A tyrosine on a loop, followed by two glycines, marks this arginine-rich site on a uracil-DNA glycosylase-like domain-containing protein.

Target sequence: MTEAKLHSFVERIAAEQFENCFNPYADKCPVHDAIDAPLKRAKTLSRLVERAERSEVDAIWIGRDLGYRGGRRTGLALTDDVHIAEHLARWGLTAKRPTIGEVVAERTAAVIWQMLSQTQLNVFLWNVFPLHPHEPGNPFSNRQHNASERRFGEDALAALIALLRPKRVVCIGNDAYNALGRLQGTIPTLAVRHPSYGGQTQFVKQISALYGIEPRGQRALF

Starting minibinder, 91 residues: MAITKEDVKKIKEEYEKFAEKGEIPEEADFPLEDLFLALEDYVAGIITKEILKKALEKIRKQLSGIDSEEIKEIVKKIRELEFRLEKSSDD

Predicted structure:
């Protein structure tokens, strides 16, 4: 992969602006961010994509969008402050947390990483929409992305799949599954329930069955 | 505060019971996550009463379209919380 194509992918994402949407690769949160947070998040994402492109990627796990307790802060899909170090270490990277103040946990990220910590597979984490859409007047909330945002996200997702060439895609929830259907690709695609409050038990069961993980969180030795 | 940390804990425990039975429809996944995030932020002092009121109204409307007895119980609880916020003297 040429450095120019990799640089262009992250630059295109960082250049996008949508109404009531925080772009962690360009925008600085006035409450939570260190002074250089957008540059650090963009650099970290660039290095993650670069490392994954040079690897055999076993799967991309795809959620909906960045959450305000997780990826809005970290710039890492399905990853909160608590799991930044573990996420980066799986790709041979390190970086300082881009936010200041107290460490913030996200429930969804905790469930994701509970399952990931039990496998040695090269799993790249992503979303249908790679930014943080929020409600008008409340930047610390989550909003479902709209059709325009989804179309941008699907273009980025198609580019990411072309860069990483994963062996399969795991769609976490209906939004991701529908987005993969619209792309009309040939990569093996699976759907699992999103690990929300209503879906956590089903998500854990499905991922456990998919990867041969013992019930009740017992680690599988592989 | 009109809604306390203990109130939020009790509501979460009640709905985790439904989730363990597999009785929560997938359509409710994001609205329910938004509900508990908003409640947690409110009791932690992170968001105001006014922001919580707007959030509860939107979430209630999203959930009201779901044909599930479990979700109807959640909607009833949300209406109760909205009423308590309206009667609050915190503002």
């Amino acid at each position: 992969m040429t450095e120019a194509k990799l640089h262009s992918f992250v630059e295109r994402i960082a250049a996008e602006q949508f109404e009531n949407c925080f772009n962690p690769y360009a925008d600085k949160c006035p409450v939570h961010d260190a002074i250089d947070a957008p540059l650090k998040r963009a650099k970290t994402l660039s290095r993650l994509v670069e490392r994954a492109e040079r690897s055999e990627v076993d799967a991309i796990w795809i959620g909906r969008d960045l959450g305000y307790r997780g990826g809005r802060r970290t710039g890492l899909a399905l990853t909160d402050d608590v799991h930044i170090a573990e996420h980066l270490a799986r790709w041979g990277l390190t970086a300082k947390r881009p936010t200041i103040g107290e460490v913030v946990a996200e429930r969804t990220a905790a469930v994701i990483w509970q399952m990931l910590s039990q496998t040695q597979l090269n799993v790249f984490l992503w979303n249908v929409f790679p930014l943080h859409p929020h409600e008008p007047g409340n930047p610390f909330s989550n909003r479902q992305h709209n059709a325009s945002e989804r179309r941008f996200g699907e273009d980025a997702l198609a580019a990411l799949i072309a860069l990483l060439r994963p062996k399969r895609v795991v769609c976490i929830g209906n939004d991701a599954y529908n987005a993969l259907g619209r792309l009309q690709g040939t990569i093996p695609t699976l759907a699992v329930r999103h690990p929300s409050y209503g879906g956590q038990t089903q998500f854990v069961k499905q991922i456990s069955a998919l990867y041969g993980i013992e019930p009740r969180g017992q680690r599988a030795l592989f | 505060m009109a809604i306390t940390k203990e109130d939020v804990k009790k509501i979460k425990e009640e709905y985790e019971k439904f989730a363990e039975k597999g009785e929560i429809p997938e359509e409710a996944d994001f609205p329910l996550e938004d509900l508990f995030l908003a409640l947690e932020d409110y009791v932690a002092g992170i968001i105001t009463k006014e922001i919580l009121k707007k959030a509860l109204e939107k979430i209630r409307k999203q959930l009201s379209g779901i044909d599930s007895e479990e979700i109807k119980e959640i909607v009833k609880k949300i209406r109760e919380l909205e009423f308590r916020l309206e009667k609050s003297s915190d503002d």

All structures and binding outcomes here are computed predictions, not measurements.

That tyrosine is target Tyr197, and the binder meets it and the neighbouring loops mainly with its second helix. Each trial changes the binder and is compared with the reference, the best design so far.

Trial 1 makes E26D and F30N. Binder Glu26 rests against target Arg193, and Phe30 against target Arg64 and His194. Predicted binding is far weaker, with no reliable placement of the binder. Both side chains shorten, so lost reach may matter.

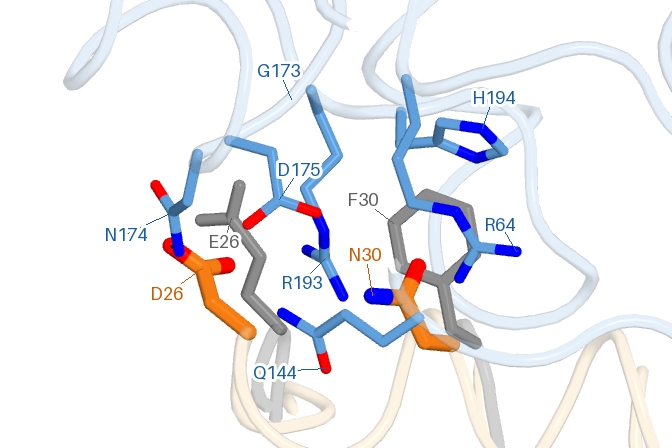
E26D and F30N near target Arg64, Arg193 and His194, with old side chains gray, new ones orange and target residues blue. Here and below, any dashes link polar atoms that lie close in one sampled model; some don't hold up in repeat predictions, and the text doesn't count them.

Trial 2 pairs F30E with L37N, replacing the same ring and a leucine that touches target Tyr68 and Arg69. The variant comes out far behind in the prediction. Its position is uncertain, plausibly because both changes remove hydrophobic surface.

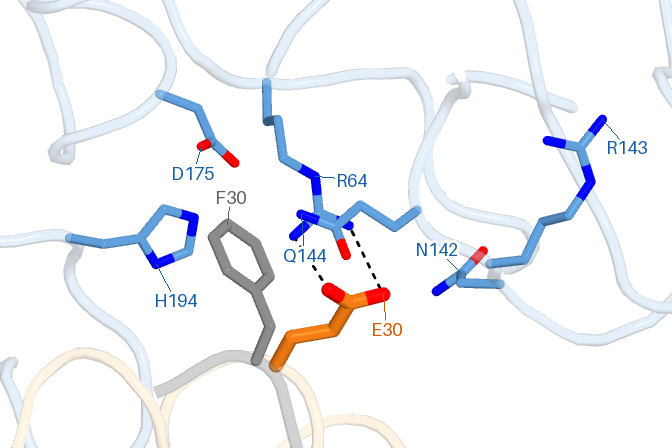
F30E beside target Arg64 and His194.

Trial 3 combines F30A with E33Q, at a glutamate that only grazes target Thr108, His194, Ser196 and Tyr197. Predicted binding is sharply reduced, and no dependable complex emerges. Lost bulk, lost charge or both could be responsible.

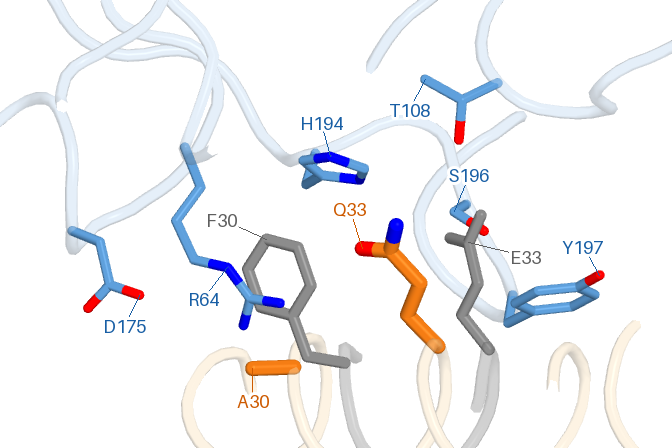
F30A and E33Q among target Arg64, His194 and Tyr197.

Trial 4 tries G22Y and F30K. Binder Gly22 sits in a loop, just brushing target Gln202. Predicted binding is much weaker, with the docking unresolved. Lysine may be repelled by target Arg64, where the ring lay, though its effect is not isolated.

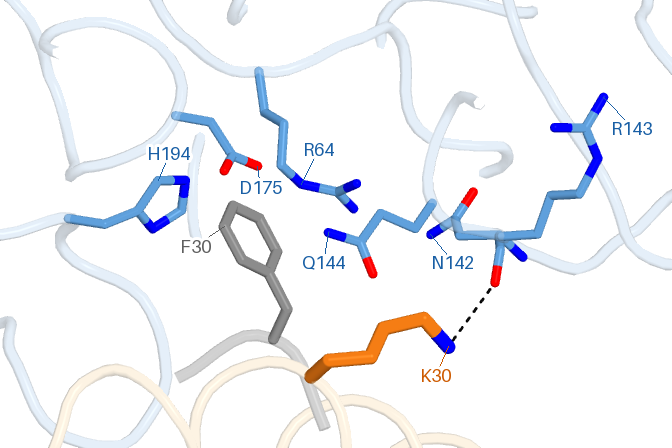
F30K near target Arg64 and Arg143.

Trial 5 makes F36W and E40Q. Binder Phe36 lies against target Tyr197, while Glu40 hydrogen-bonds to that tyrosine and forms a salt bridge with target Arg69. The prediction puts this pair far behind, without a trustworthy placement. The larger ring may crowd the site, and glutamine cannot form the salt bridge.

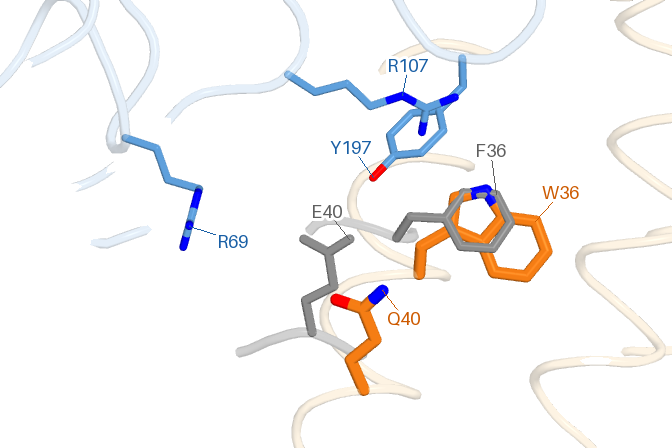
F36W and E40Q with target Arg69, Arg107 and Tyr197.

Trial 6 introduces E33K and F36I, both at positions facing target Tyr197. Predicted binding is greatly reduced and the arrangement is uncertain. Positive charge near target Arg107 is one possible cause.

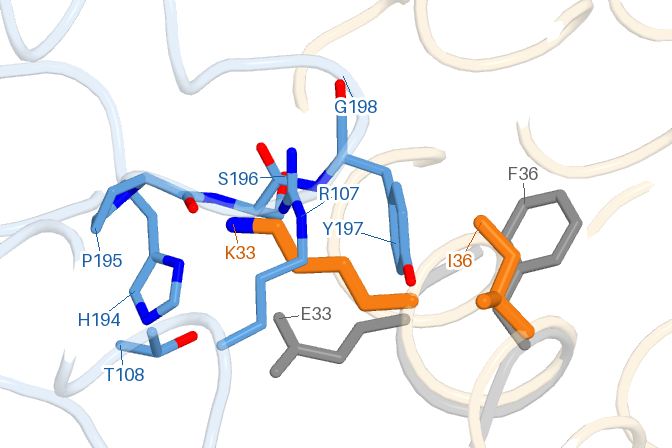
E33K and F36I overlaid on the reference pose, near target Arg107 and Tyr197.

Trial 7 makes E16M and F36M. Binder Glu16, on the first helix, scarcely reaches target Tyr197, which Phe36 contacts. Predicted binding is stronger, and this becomes the reference. Both methionines meet the tyrosine, as does binder Lys12, and binder Glu33 gains a hydrogen bond to its backbone. Flexible side chains may let the target loop settle closer, but neither change can be credited alone.

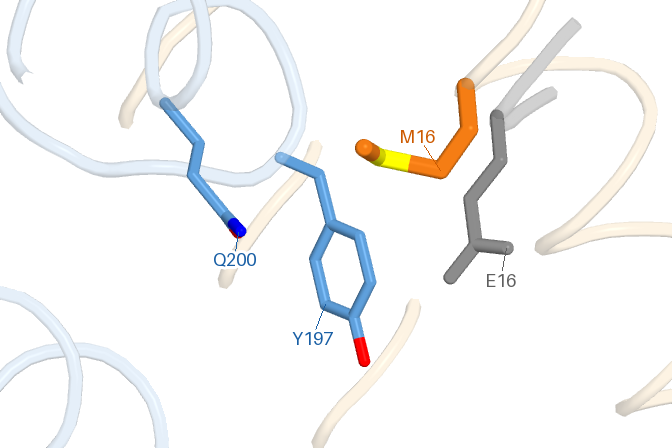
E16M beside target Tyr197 and Gln200.

Trial 8 tests E33D and D34N. Binder Glu33 now pairs with target Arg107 and touches Ser196 and Tyr197, while Asp34 skims target Asn142. The variant comes out ahead in the prediction and is carried forward. Asp33 keeps the salt bridge and backbone hydrogen bond, and Asn34 bonds to the backbone of target Asn142. Binder Phe30 trades target His194 for Asn142, Arg143 and Gln144. The amide, which can donate a hydrogen bond, may help engage that loop.

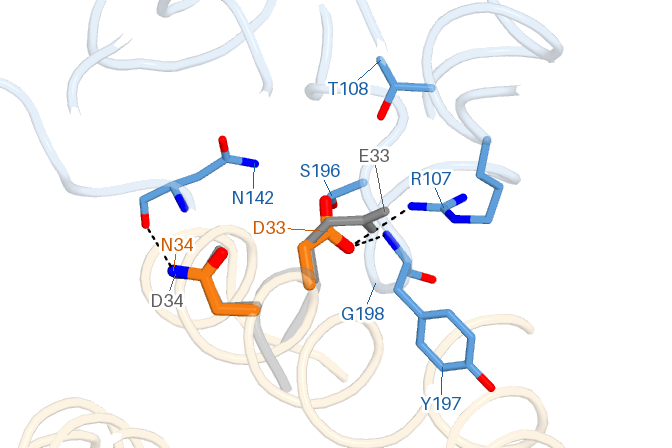
E33D and D34N with target Arg107, Asn142 and Tyr197.

Trial 9 makes D29T and F30L. Binder Asp29 forms a salt bridge with target Arg193 and a hydrogen bond with Ser196, and Phe30 spans target Arg64 and Asn142 through Gln144. Predicted binding is far weaker. Thr29 hardly reaches the target, and Leu30 retains only target Gln144. Either loss could account for the drop.

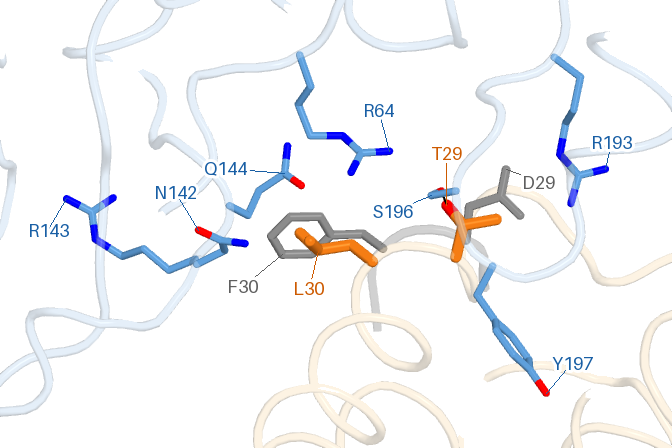
D29T and F30L near target Gln144, Arg193 and Ser196.

Trial 10 introduces M16K and L32V, replacing residues that both lean on target Tyr197. Predicted binding is improved, giving a new reference. Neither new side chain holds a consistent target contact, and binder Lys12 loses a backbone hydrogen bond to the tyrosine. The contacts do not explain this gain.

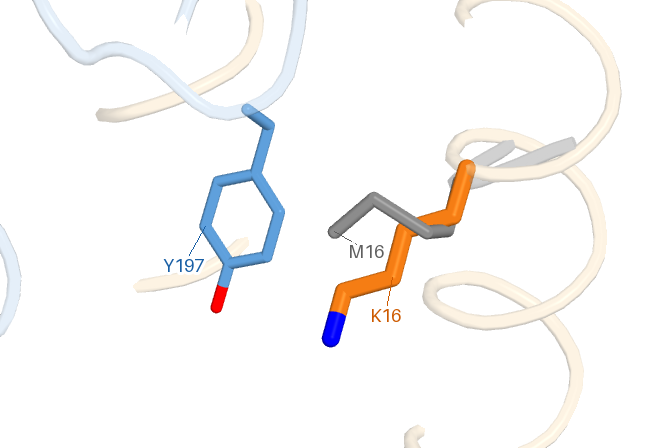
M16K beside target Tyr197.

Trial 11 pairs F30H with D41Y. Phe30 sits as before, and binder Asp41 hydrogen-bonds to target Tyr68 and pairs with Arg69. This design falls far behind in the prediction. The binder shifts: His30 keeps only target Asn142, Tyr41 meets target His32, Tyr68 and Phe140, and binder Ile24 loses its backbone bond to target Arg193. The new contacts apparently cannot make up for those lost.

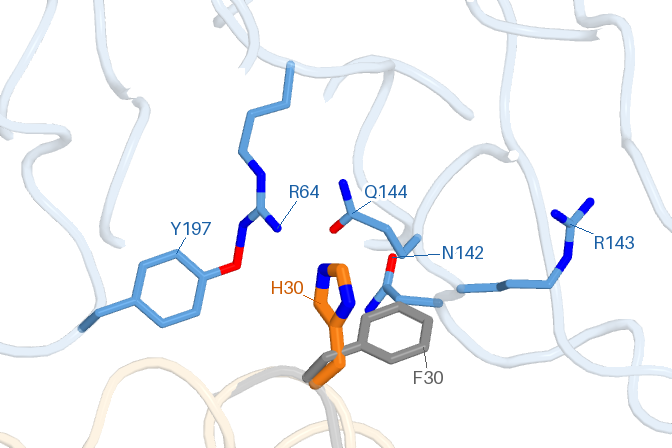
F30H near target Arg64 and Asn142, with the old binder overlaid on the new pose.

Trial 12 makes E26Y and M36F. Binder Glu26 hydrogen-bonds to target Asn174 and touches Arg193, while Met36 contacts target Tyr197. Predicted binding is essentially unchanged, so the reference stays. Tyr26 keeps both partners, though not the bond to the asparagine's backbone, and Phe36 still meets the tyrosine. Negative charge at position 26 appears dispensable.

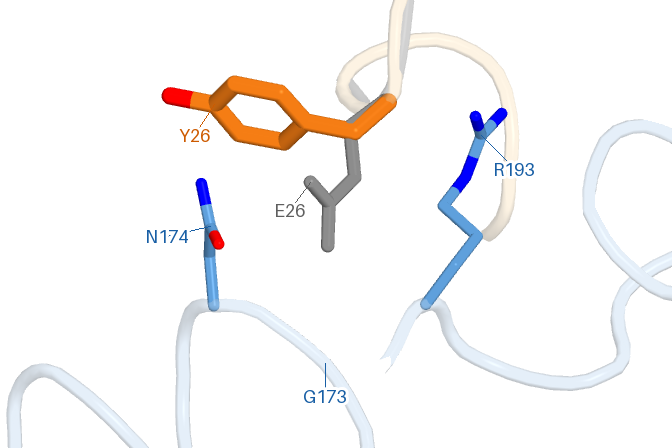
E26Y with target Gly173, Asn174 and Arg193.

Trial 13 tries A19I and D33E. Binder Ala19 lies against target Gly198, and Asp33 bonds to the backbone of target Tyr197. Predicted binding is reduced. Both contacts persist and Glu33 gains a salt bridge with target Arg107, which Asp33 lacks in this reference, but binder Ile24 comes off the glycine. Extra bulk may hold this loop away.

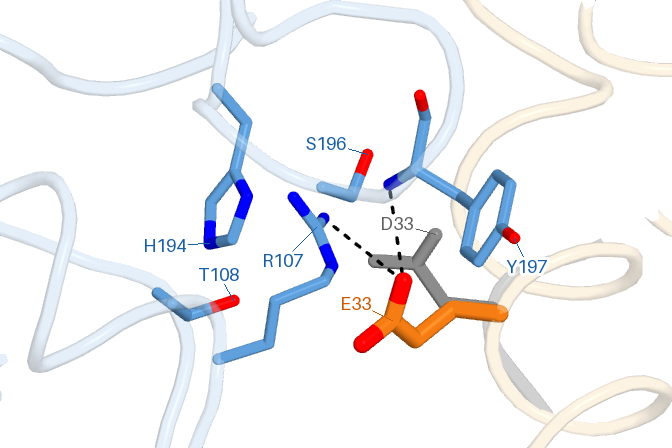
D33E near target Arg107, Ser196 and Tyr197.

Trial 14 combines E26R and D29T, replacing the acids beside target Arg193. Predicted binding is much weaker, and the binder has no well-defined position. Removing the salt bridge while adding positive charge probably suits that arginine poorly.

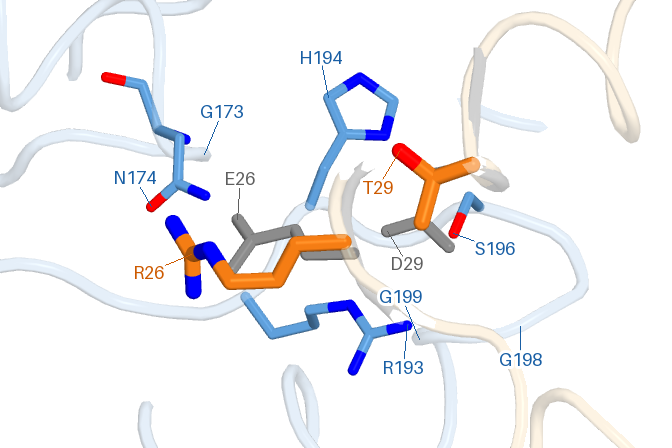
E26R and D29T overlaid on the reference pose, near target Asn174, Arg193 and Ser196.

Trial 15 makes F30Q and M36F, replacing the ring by target Arg64 and the methionine on target Tyr197. The prediction is about level with the reference, which is retained. Gln30 still reaches target Arg64 and Gln144, suggesting that a long, neutral side chain can stand in for the ring.

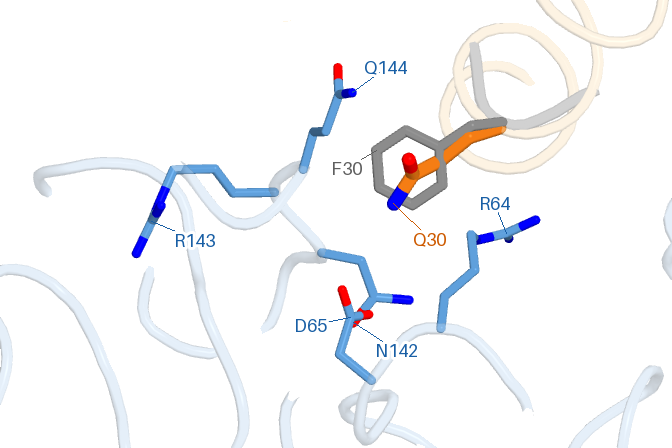
F30Q beside target Arg64 and Gln144.

Trial 16 tests I24Y and D41Q. Binder Ile24 touches target Gly198 and bonds through its own backbone to target Arg193, while Asp41 engages target Tyr68 and Arg69. The variant comes out far behind in the prediction. Tyr24 bonds instead to the glycine's backbone, and Gln41 turns to target Asn138 and Phe140. Giving up the links to the arginines is a likely cost.

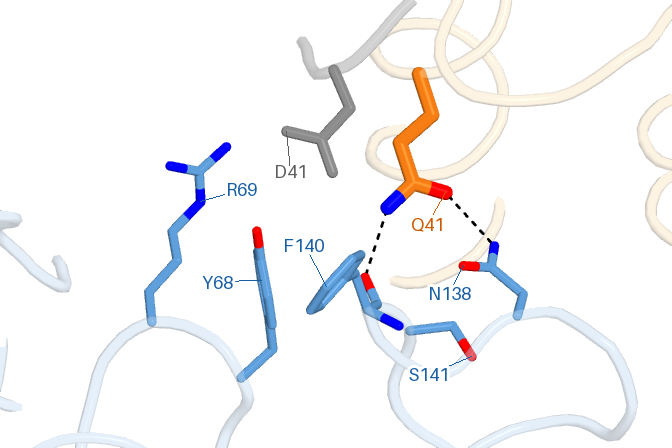
D41Q among target Tyr68, Arg69, Asn138 and Phe140.

The best design overall comes from trial 10 and carries E16K, L32V, E33D, D34N and F36M. Its predicted binding is far stronger than that of the start, and its interface is modelled with confidence.

Final sequence: MAITKEDVKKIKEEYKKFAEKGEIPEEADFPVDNLMLALEDYVAGIITKEILKKALEKIRKQLSGIDSEEIKEIVKKIRELEFRLEKSSDD

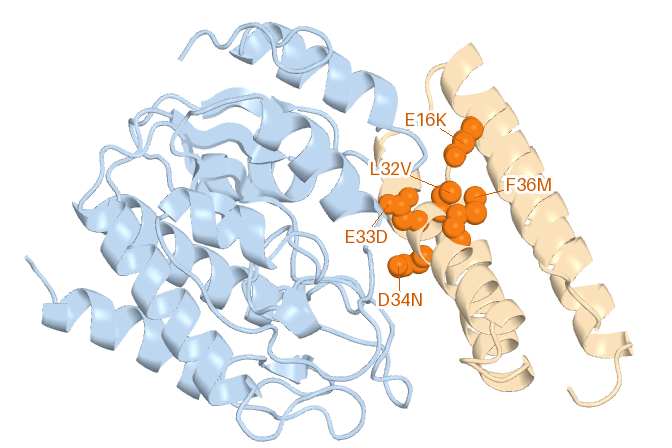
The final complex, with the target pale blue, the binder pale orange and side chains that differ from the start as orange spheres.

Since every trial pairs changes, preferences at single positions are inferences. The predictions favor acids facing the target's arginines: binder Asp29 at Arg193, and binder Glu40 and Asp41 at Arg69. They favor surrounding target Tyr197 with binder Lys12, Tyr15 and methionine or phenylalanine at 36. Short polar residues suit the target backbone, with binder Asp33 bonding at Tyr197 and binder Asn34 at Asn142.

Binder position 30 suits phenylalanine or glutamine, both of which reach target Arg64 and Gln144, and position 26 accepts glutamate or tyrosine. The predictions also favor keeping binder Ala19 and Ile24 against target Gly198, and binder Leu37 against target Tyr68 and Arg69. They disfavor extra bulk beside that glycine, shorter or charged residues at 30, positive charge at 26 or 33, and neutral replacements for the acids at 29, 40 and 41.